Q: The target is a monooxygenase from Paracoccus: MQLIVRYTHADPATFRTAFDADAEDRGRNGLTLLQLWREDDGHSWALFQVGNPKAARDYLKGAAAVFAAQAGVTATDAHFVETV

The starting nanobody, numbered sequentially, is: DVQLVESGGGLVQPGGSLRLSCAASGRSISTHIMGWFRQAPGKAREFVVAIDWDGKIYDAVSLEGRFTISRDNAKNTVYLQINSLRPEDTAVYYCASIDVEAFGGGSSYRLRVYWGQGTLVTVSS

Predicted complex (target, then binder):
Amino acid sequence: MQLIVRYTHADPATFRTAFDADAEDRGRNGLTLLQLWREDDGHSWALFQVGNPKAARDYLKGAAAVFAAQAGVTATDAHFVETV
Amino acid sequence: DVQLVESGGGLVQPGGSLRLSCAASGRSISTHIMGWFRQAPGKAREFVVAIDWDGKIYDAVSLEGRFTISRDNAKNTVYLQINSLRPEDTAVYYCASIDVEAFGGGSSYRLRVYWGQGTLVTVSS
């Protein structure tokens, strides 16, 4: 199971700094970064391996909002996906 | 319709204190993450503090605990207590509701930030 996320952010440098700093918190919730992409100055994409689906959902409902605030993220669209 | 109305801003002297209020309508603050942000002139909007539905508090480390969030669920109102005010605290302060929705049976999640119109705090002698 993986999680694919699109972030809408105000500043790509601010986003990247906060994103890198959030890695430990994501890891505690079973999210391991596989890939980070920049779509444009206002949008980035991430792919995570999901090691704990319940913890990942709890993170998305709570702590991800604190990350978003620190990263200047105003919208997040996240999808759990399976390999076919 | 969700509305967040901030009040309590004004001119204060350095070292003073101020309490901001955010009256919410169109949603219950008890089931959402509520937060305060600020934007100083010429700067990006920055996170100050938030409270989640369980009452867990998330604050910006750089603000040295001078900012305290609280809520009154019966009044559907969130508060920001600002102590030991400094000139660098001069900013427009925004209340925010951070919505997280699950859909597709929990296979998808959407986060959106809803903002109030802001209240100005000016710290000057």

A: Every structure and outcome here is a model's prediction, not a measurement.

Q: Would I regret ordering V100->A with S108->N, both in CDR3?

A: Probably; predicted binding gets worse. A100 rests against the target's K61, which valine only grazed, and N108 keeps serine's hydrogen bond to the target's H79. These contacts don't explain the decline.

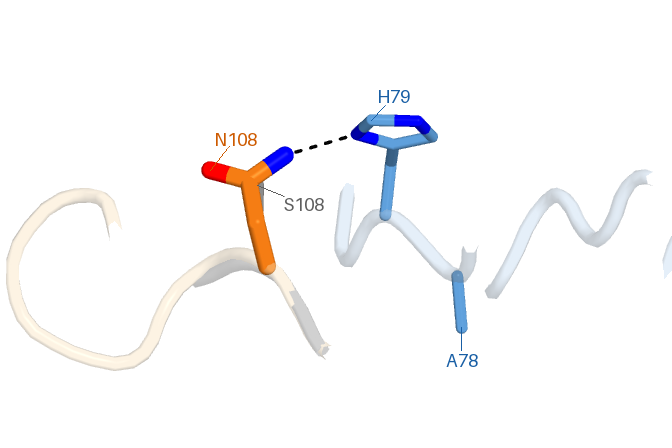
S108->N near target A78 and H79, with the old side chain gray, the new one orange and target residues blue. In every panel, a dashed line is a polar contact in that particular model; only those that persist from model to model count as bonds in the text.

Q: Do S107->L and R110->Y in CDR3 strengthen the hold on the target?

A: No, modelled binding gets weaker. Position 107 trades its backbone hydrogen bond with target F80 for side-chain packing. Tyrosine meets target A75 but cannot replace arginine's salt bridge to D77. The pose shifts, and binder L111 loses its backbone bond to target T76, suggesting disrupted strand pairing.

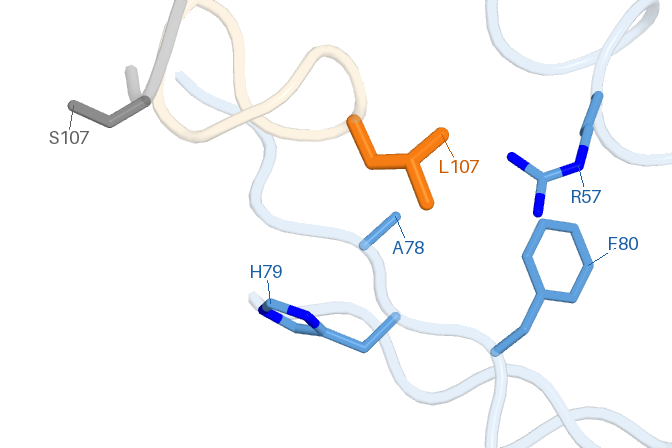
S107->L near target R57, H79 and F80, with the old binder laid onto the new pose.

Q: Suppose S107->T and S108->N were introduced. What would happen?

A: Binding is expected to weaken. The hydrogen bonds to target F80 and H79 both survive, so the contacts offer no explanation.

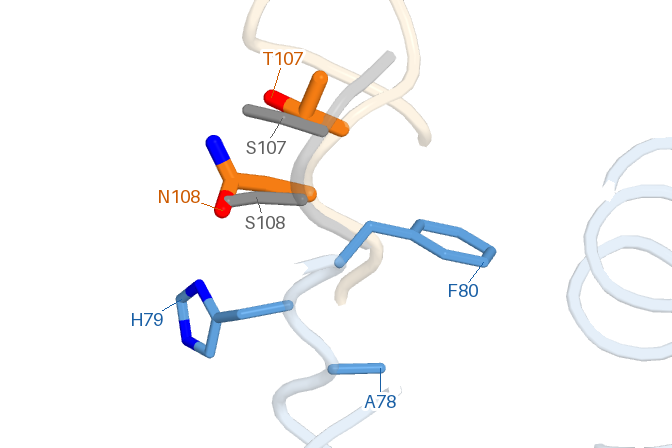
S107->T and S108->N beside target A78, H79 and F80.

Q: Would I regret Y58->T in CDR2 together with V100->A?

A: Probably; computed binding worsens. Tyrosine lay against V66 on the target's helix, and the shorter threonine finds no lasting contact. Position 100 still only brushes target L60 and K61, so the missing ring is the likelier cause.

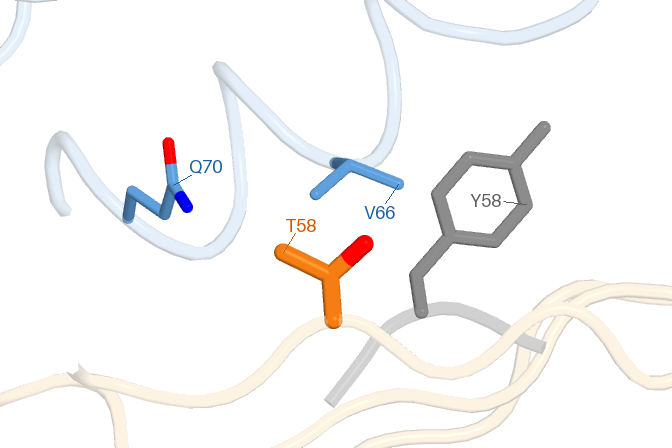
Y58->T near target V66 and Q70.

Q: Do S107->R and R112->K in CDR3 tighten the grip?

A: No, predicted binding stays roughly where it was. R107 keeps the backbone bond to target F80. Lysine at 112 gives up arginine's contact with target A75 and salt bridge to D77, hinting that this bridge is dispensable. The starting design remains the current lead.

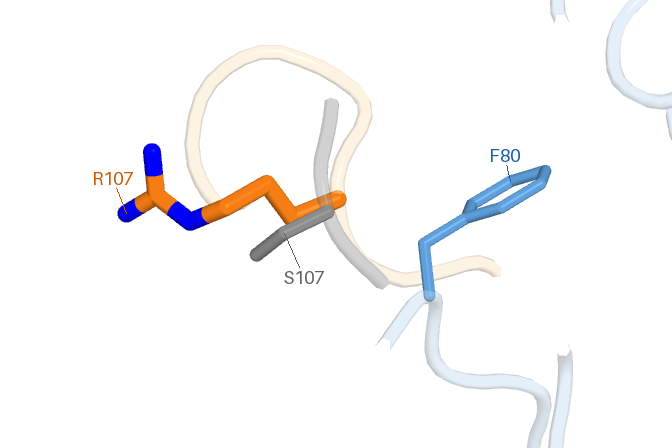
S107->R beside target F80.

Q: Suppose S108->N came with Y109->H, also in CDR3?

A: Predicted binding weakens sharply, and the model cannot place the binder reliably. Y109 nestled among the target's R57, L60, K61 and F80 while its backbone bonded to A78. Earlier N108 candidates still docked, so the smaller, more polar histidine is the main suspect.

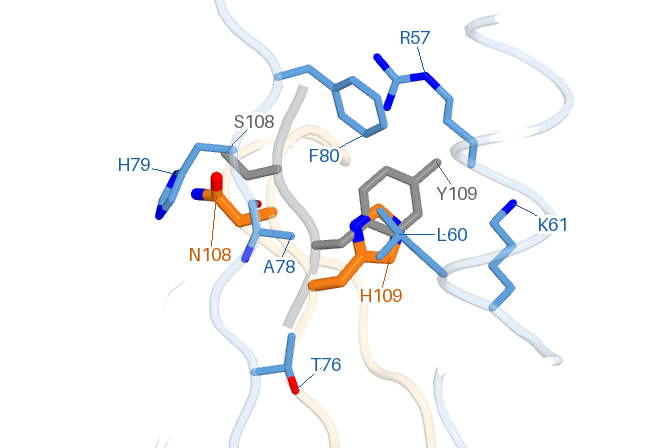
Y109->H and S108->N with target R57, L60, K61, H79 and F80.

Q: Is T31->R in CDR1 with S107->K something I'd regret?

A: No, it improves predicted binding and becomes the current lead. Position 31 makes no lasting contact before or after, and K107 retains the backbone bond to target F80. Framework F37 and F47 now reach target Q70, and W115 reaches A69, though neither mutation obviously explains that.

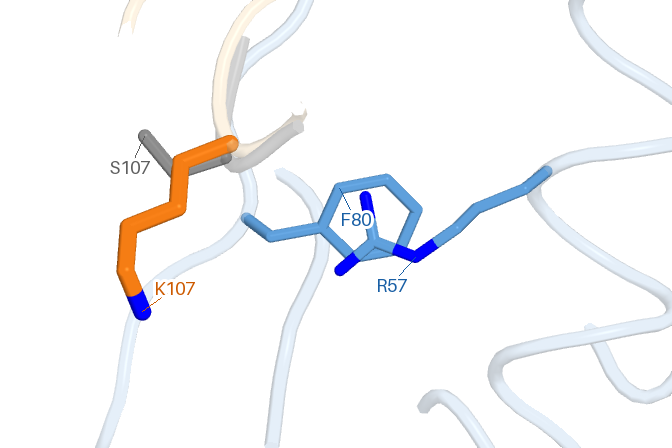
S107->K near target R57 and F80.

Q: Do I98->V and R112->I in CDR3 strengthen the hold?

A: Yes, modelled binding strengthens, and both carry forward. Valine still touches target A65. Isoleucine gives up the salt bridge to target D77 but stays against A75. Beta-branched residues favor strands, which may suit this pairing, though neither mutation is tested alone.

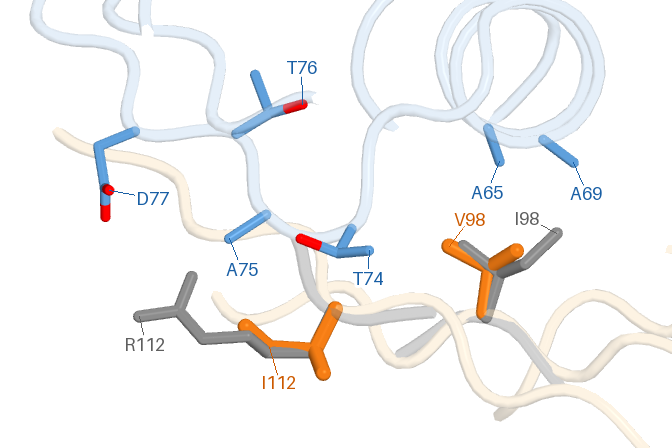
R112->I and I98->V with target A65, A75 and D77.

Q: What if W53->Q in CDR2 and Y109->D were introduced?

A: Binding is expected to fall steeply, and no dependable pose emerges. Both removed rings lay against target K61. Aspartate also puts a short, charged group where tyrosine covered target L60 and F80, which is probably costly.

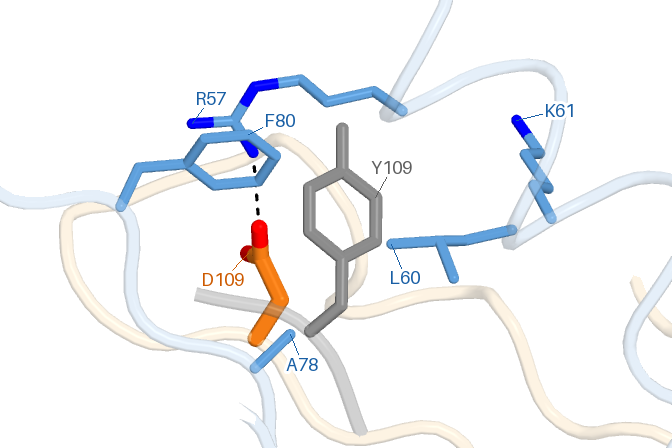
Y109->D among target R57, L60, K61 and F80.

Q: Would I regret Y58->F with V98->N?

A: Very probably; predicted binding gets far worse. The ring at 58 moves from target G62 and V66 to A63. N98 gains a hydrogen bond to the backbone of target K61, but brings a polar amide against nonpolar A65. Either change could be responsible.

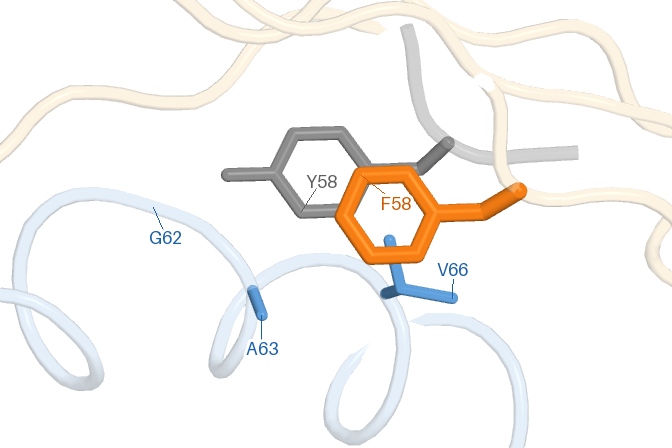
Y58->F near target G62, A63 and V66.

Q: Do I33->V in CDR1 and W53->S help the binder hold on?

A: Yes, computed binding strengthens, making this the current lead. Valine keeps target A65 while letting go of G62, and serine abandons tryptophan's contact with target K61. Lost contacts don't explain a gain, though smaller side chains might let the helix settle better.

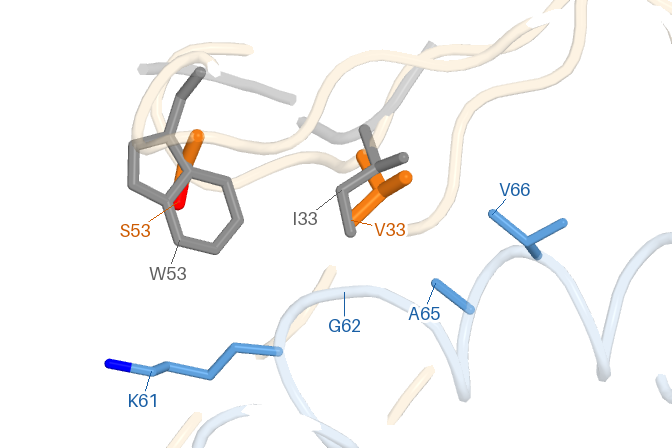
I33->V and W53->S near target K61, G62 and A65.

Q: Suppose V33->I and K107->S restored those starting residues?

A: Predicted binding weakens. Position 33 still touches target A65, and 107 still bonds to F80's backbone. At least one of the lead's residues seems useful, for reasons the contacts don't reveal.

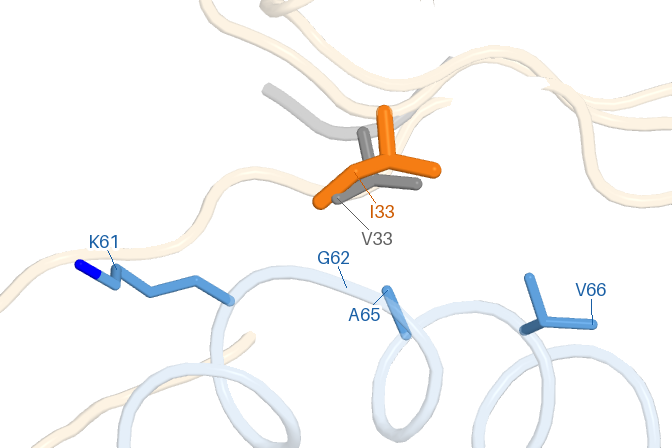
V33->I near target G62, A65 and V66.

Q: Are G106->V and Y109->F in CDR3 an order I'd regret?

A: Not really; modelled binding is about unchanged, so the lead stays. Valine leans on target R57, which glycine hardly reached. Phenylalanine reproduces tyrosine's contacts, suggesting that the ring matters more than the hydroxyl.

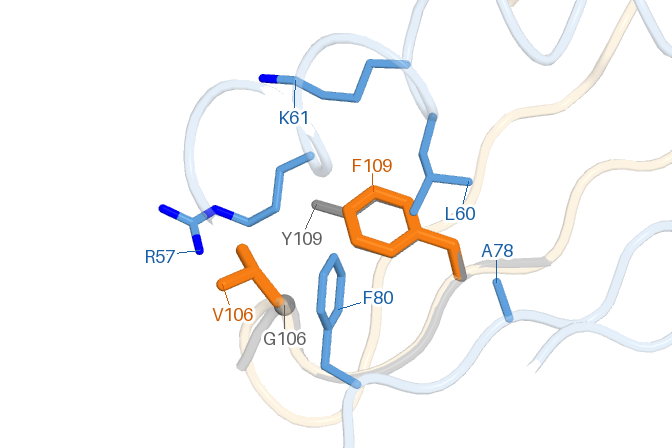
Y109->F and G106->V with target R57, L60, K61 and F80.

Q: Do R110->K and I112->K strengthen the hold?

A: No, predicted binding holds roughly level, and neither is kept. K110 loses the salt bridge to target D77, and K112 slips away from A75. These strand-facing side chains appear fairly forgiving.

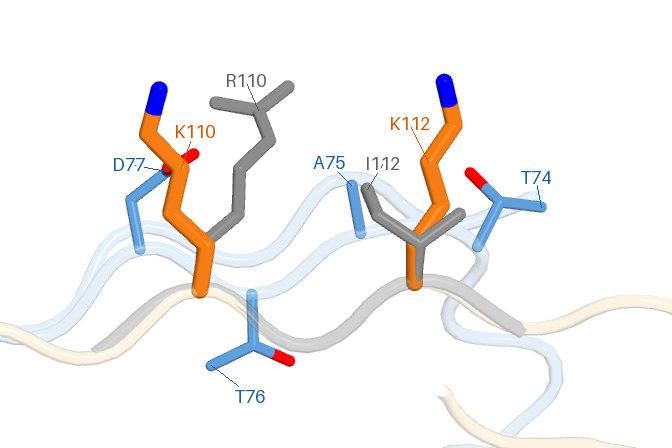
R110->K and I112->K along target T74 to D77.

Q: Suppose CDR3 received K107->I and L111->N?

A: Binding is expected to weaken greatly. The backbone bonds to target F80 and T76 persist, but asparagine touches T76 instead of leucine's partners, A64 and A65. Losing a hydrophobic side chain between the target's helix and strand plausibly hurts, though I107 may contribute.

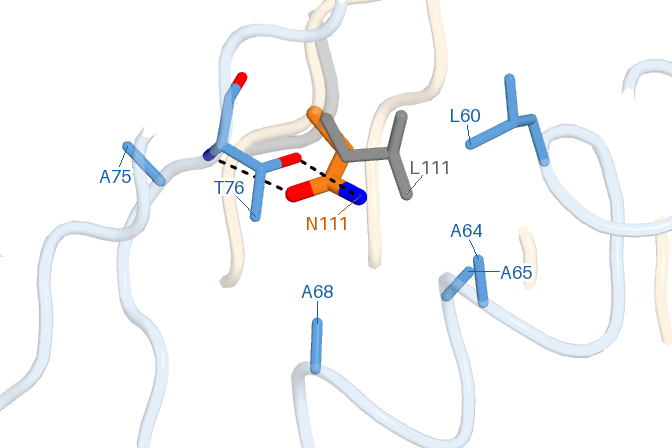
L111->N near target A64, A65 and T76.

Q: Would I regret Y58->E alongside V113->I in CDR3?

A: Very likely; computed binding is much worse. Isoleucine preserves valine's contacts with target A68 and A69 and its backbone bond to T74. Glutamate only skims V66, where tyrosine covered target G62, A63 and V66. A charge probably suits that nonpolar patch poorly.

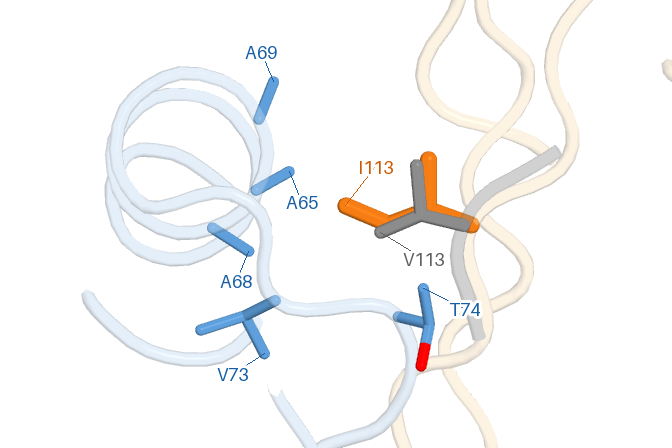
V113->I beside target A68, A69 and T74.

Q: Do V98->D and K107->Y improve the grip?

A: No, predicted binding gets far weaker. Y107 keeps the backbone bond and adds ring contact with target F80. Aspartate, however, sits against target A65, where burying a charge is probably expensive, and binder V100 and Y109 lose touch with target K61.

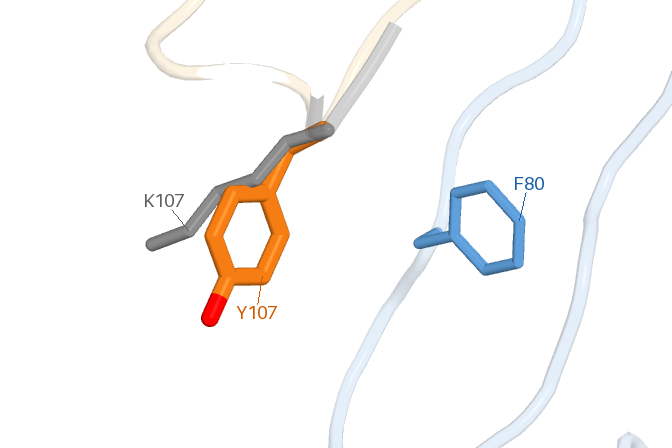
K107->Y beside target F80.

Q: What would V98->I with G106->Y do?

A: Probably little; modelled binding is about the same. Isoleucine touches target A65 as valine did. Y106 makes a backbone hydrogen bond to target R57, and binder D54 gains a salt bridge to K61, while Y109 loses contact with that lysine. The changes may offset each other.

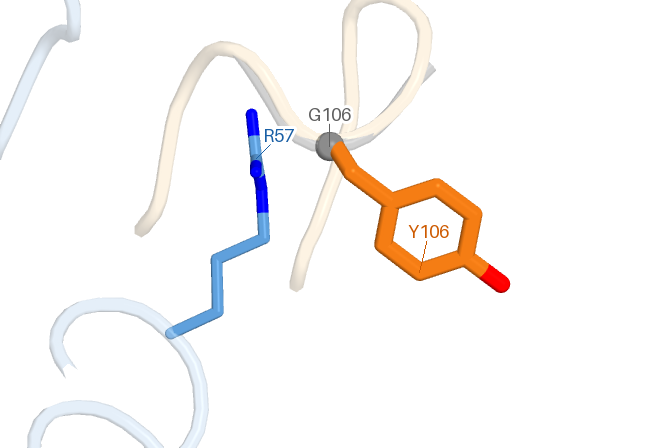
G106->Y beside target R57.

Q: Which candidate is best overall?

A: The one carrying T31->R, I33->V, W53->S, I98->V, S107->K and R112->I. It has a confidently modelled interface and is predicted to bind far better than the start: DVQLVESGGGLVQPGGSLRLSCAASGRSISRHVMGWFRQAPGKAREFVVAIDSDGKIYDAVSLEGRFTISRDNAKNTVYLQINSLRPEDTAVYYCASVDVEAFGGGKSYRLIVYWGQGTLVTVSS

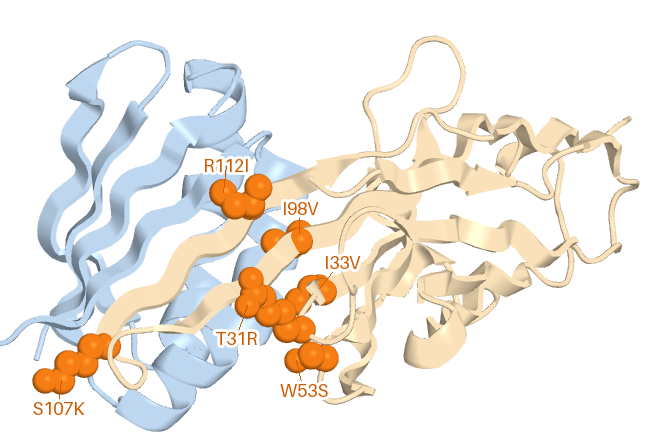
The final complex, with the target pale blue, the binder pale orange and side chains that differ from the start as orange spheres.

Q: What does this target want from a binder?

A: The predictions favor a CDR3 that pairs with the target's strand, through backbone bonds from binder 107, 109, 111 and 113 to target F80, A78, T76 and T74. They favor tyrosine or phenylalanine at 109, among target R57, L60, K61 and F80.

The target's alanine-rich helix appears to want nonpolar partners: valine at 33, valine or isoleucine at 98, leucine at 111, valine at 113 and tyrosine at 58, supported by framework F37, F47 and W115. The best candidate also has lysine at 107 and serine at 108, while the salt bridges to target D77 and the tryptophan at 53 seem optional.

Since mutations came in pairs, individual blame is inferred, but the predictions argue against replacing 58, 98, 109 or 111 with small polar or acidic residues, against asparagine at 108, and against shifts that break the strand pairing.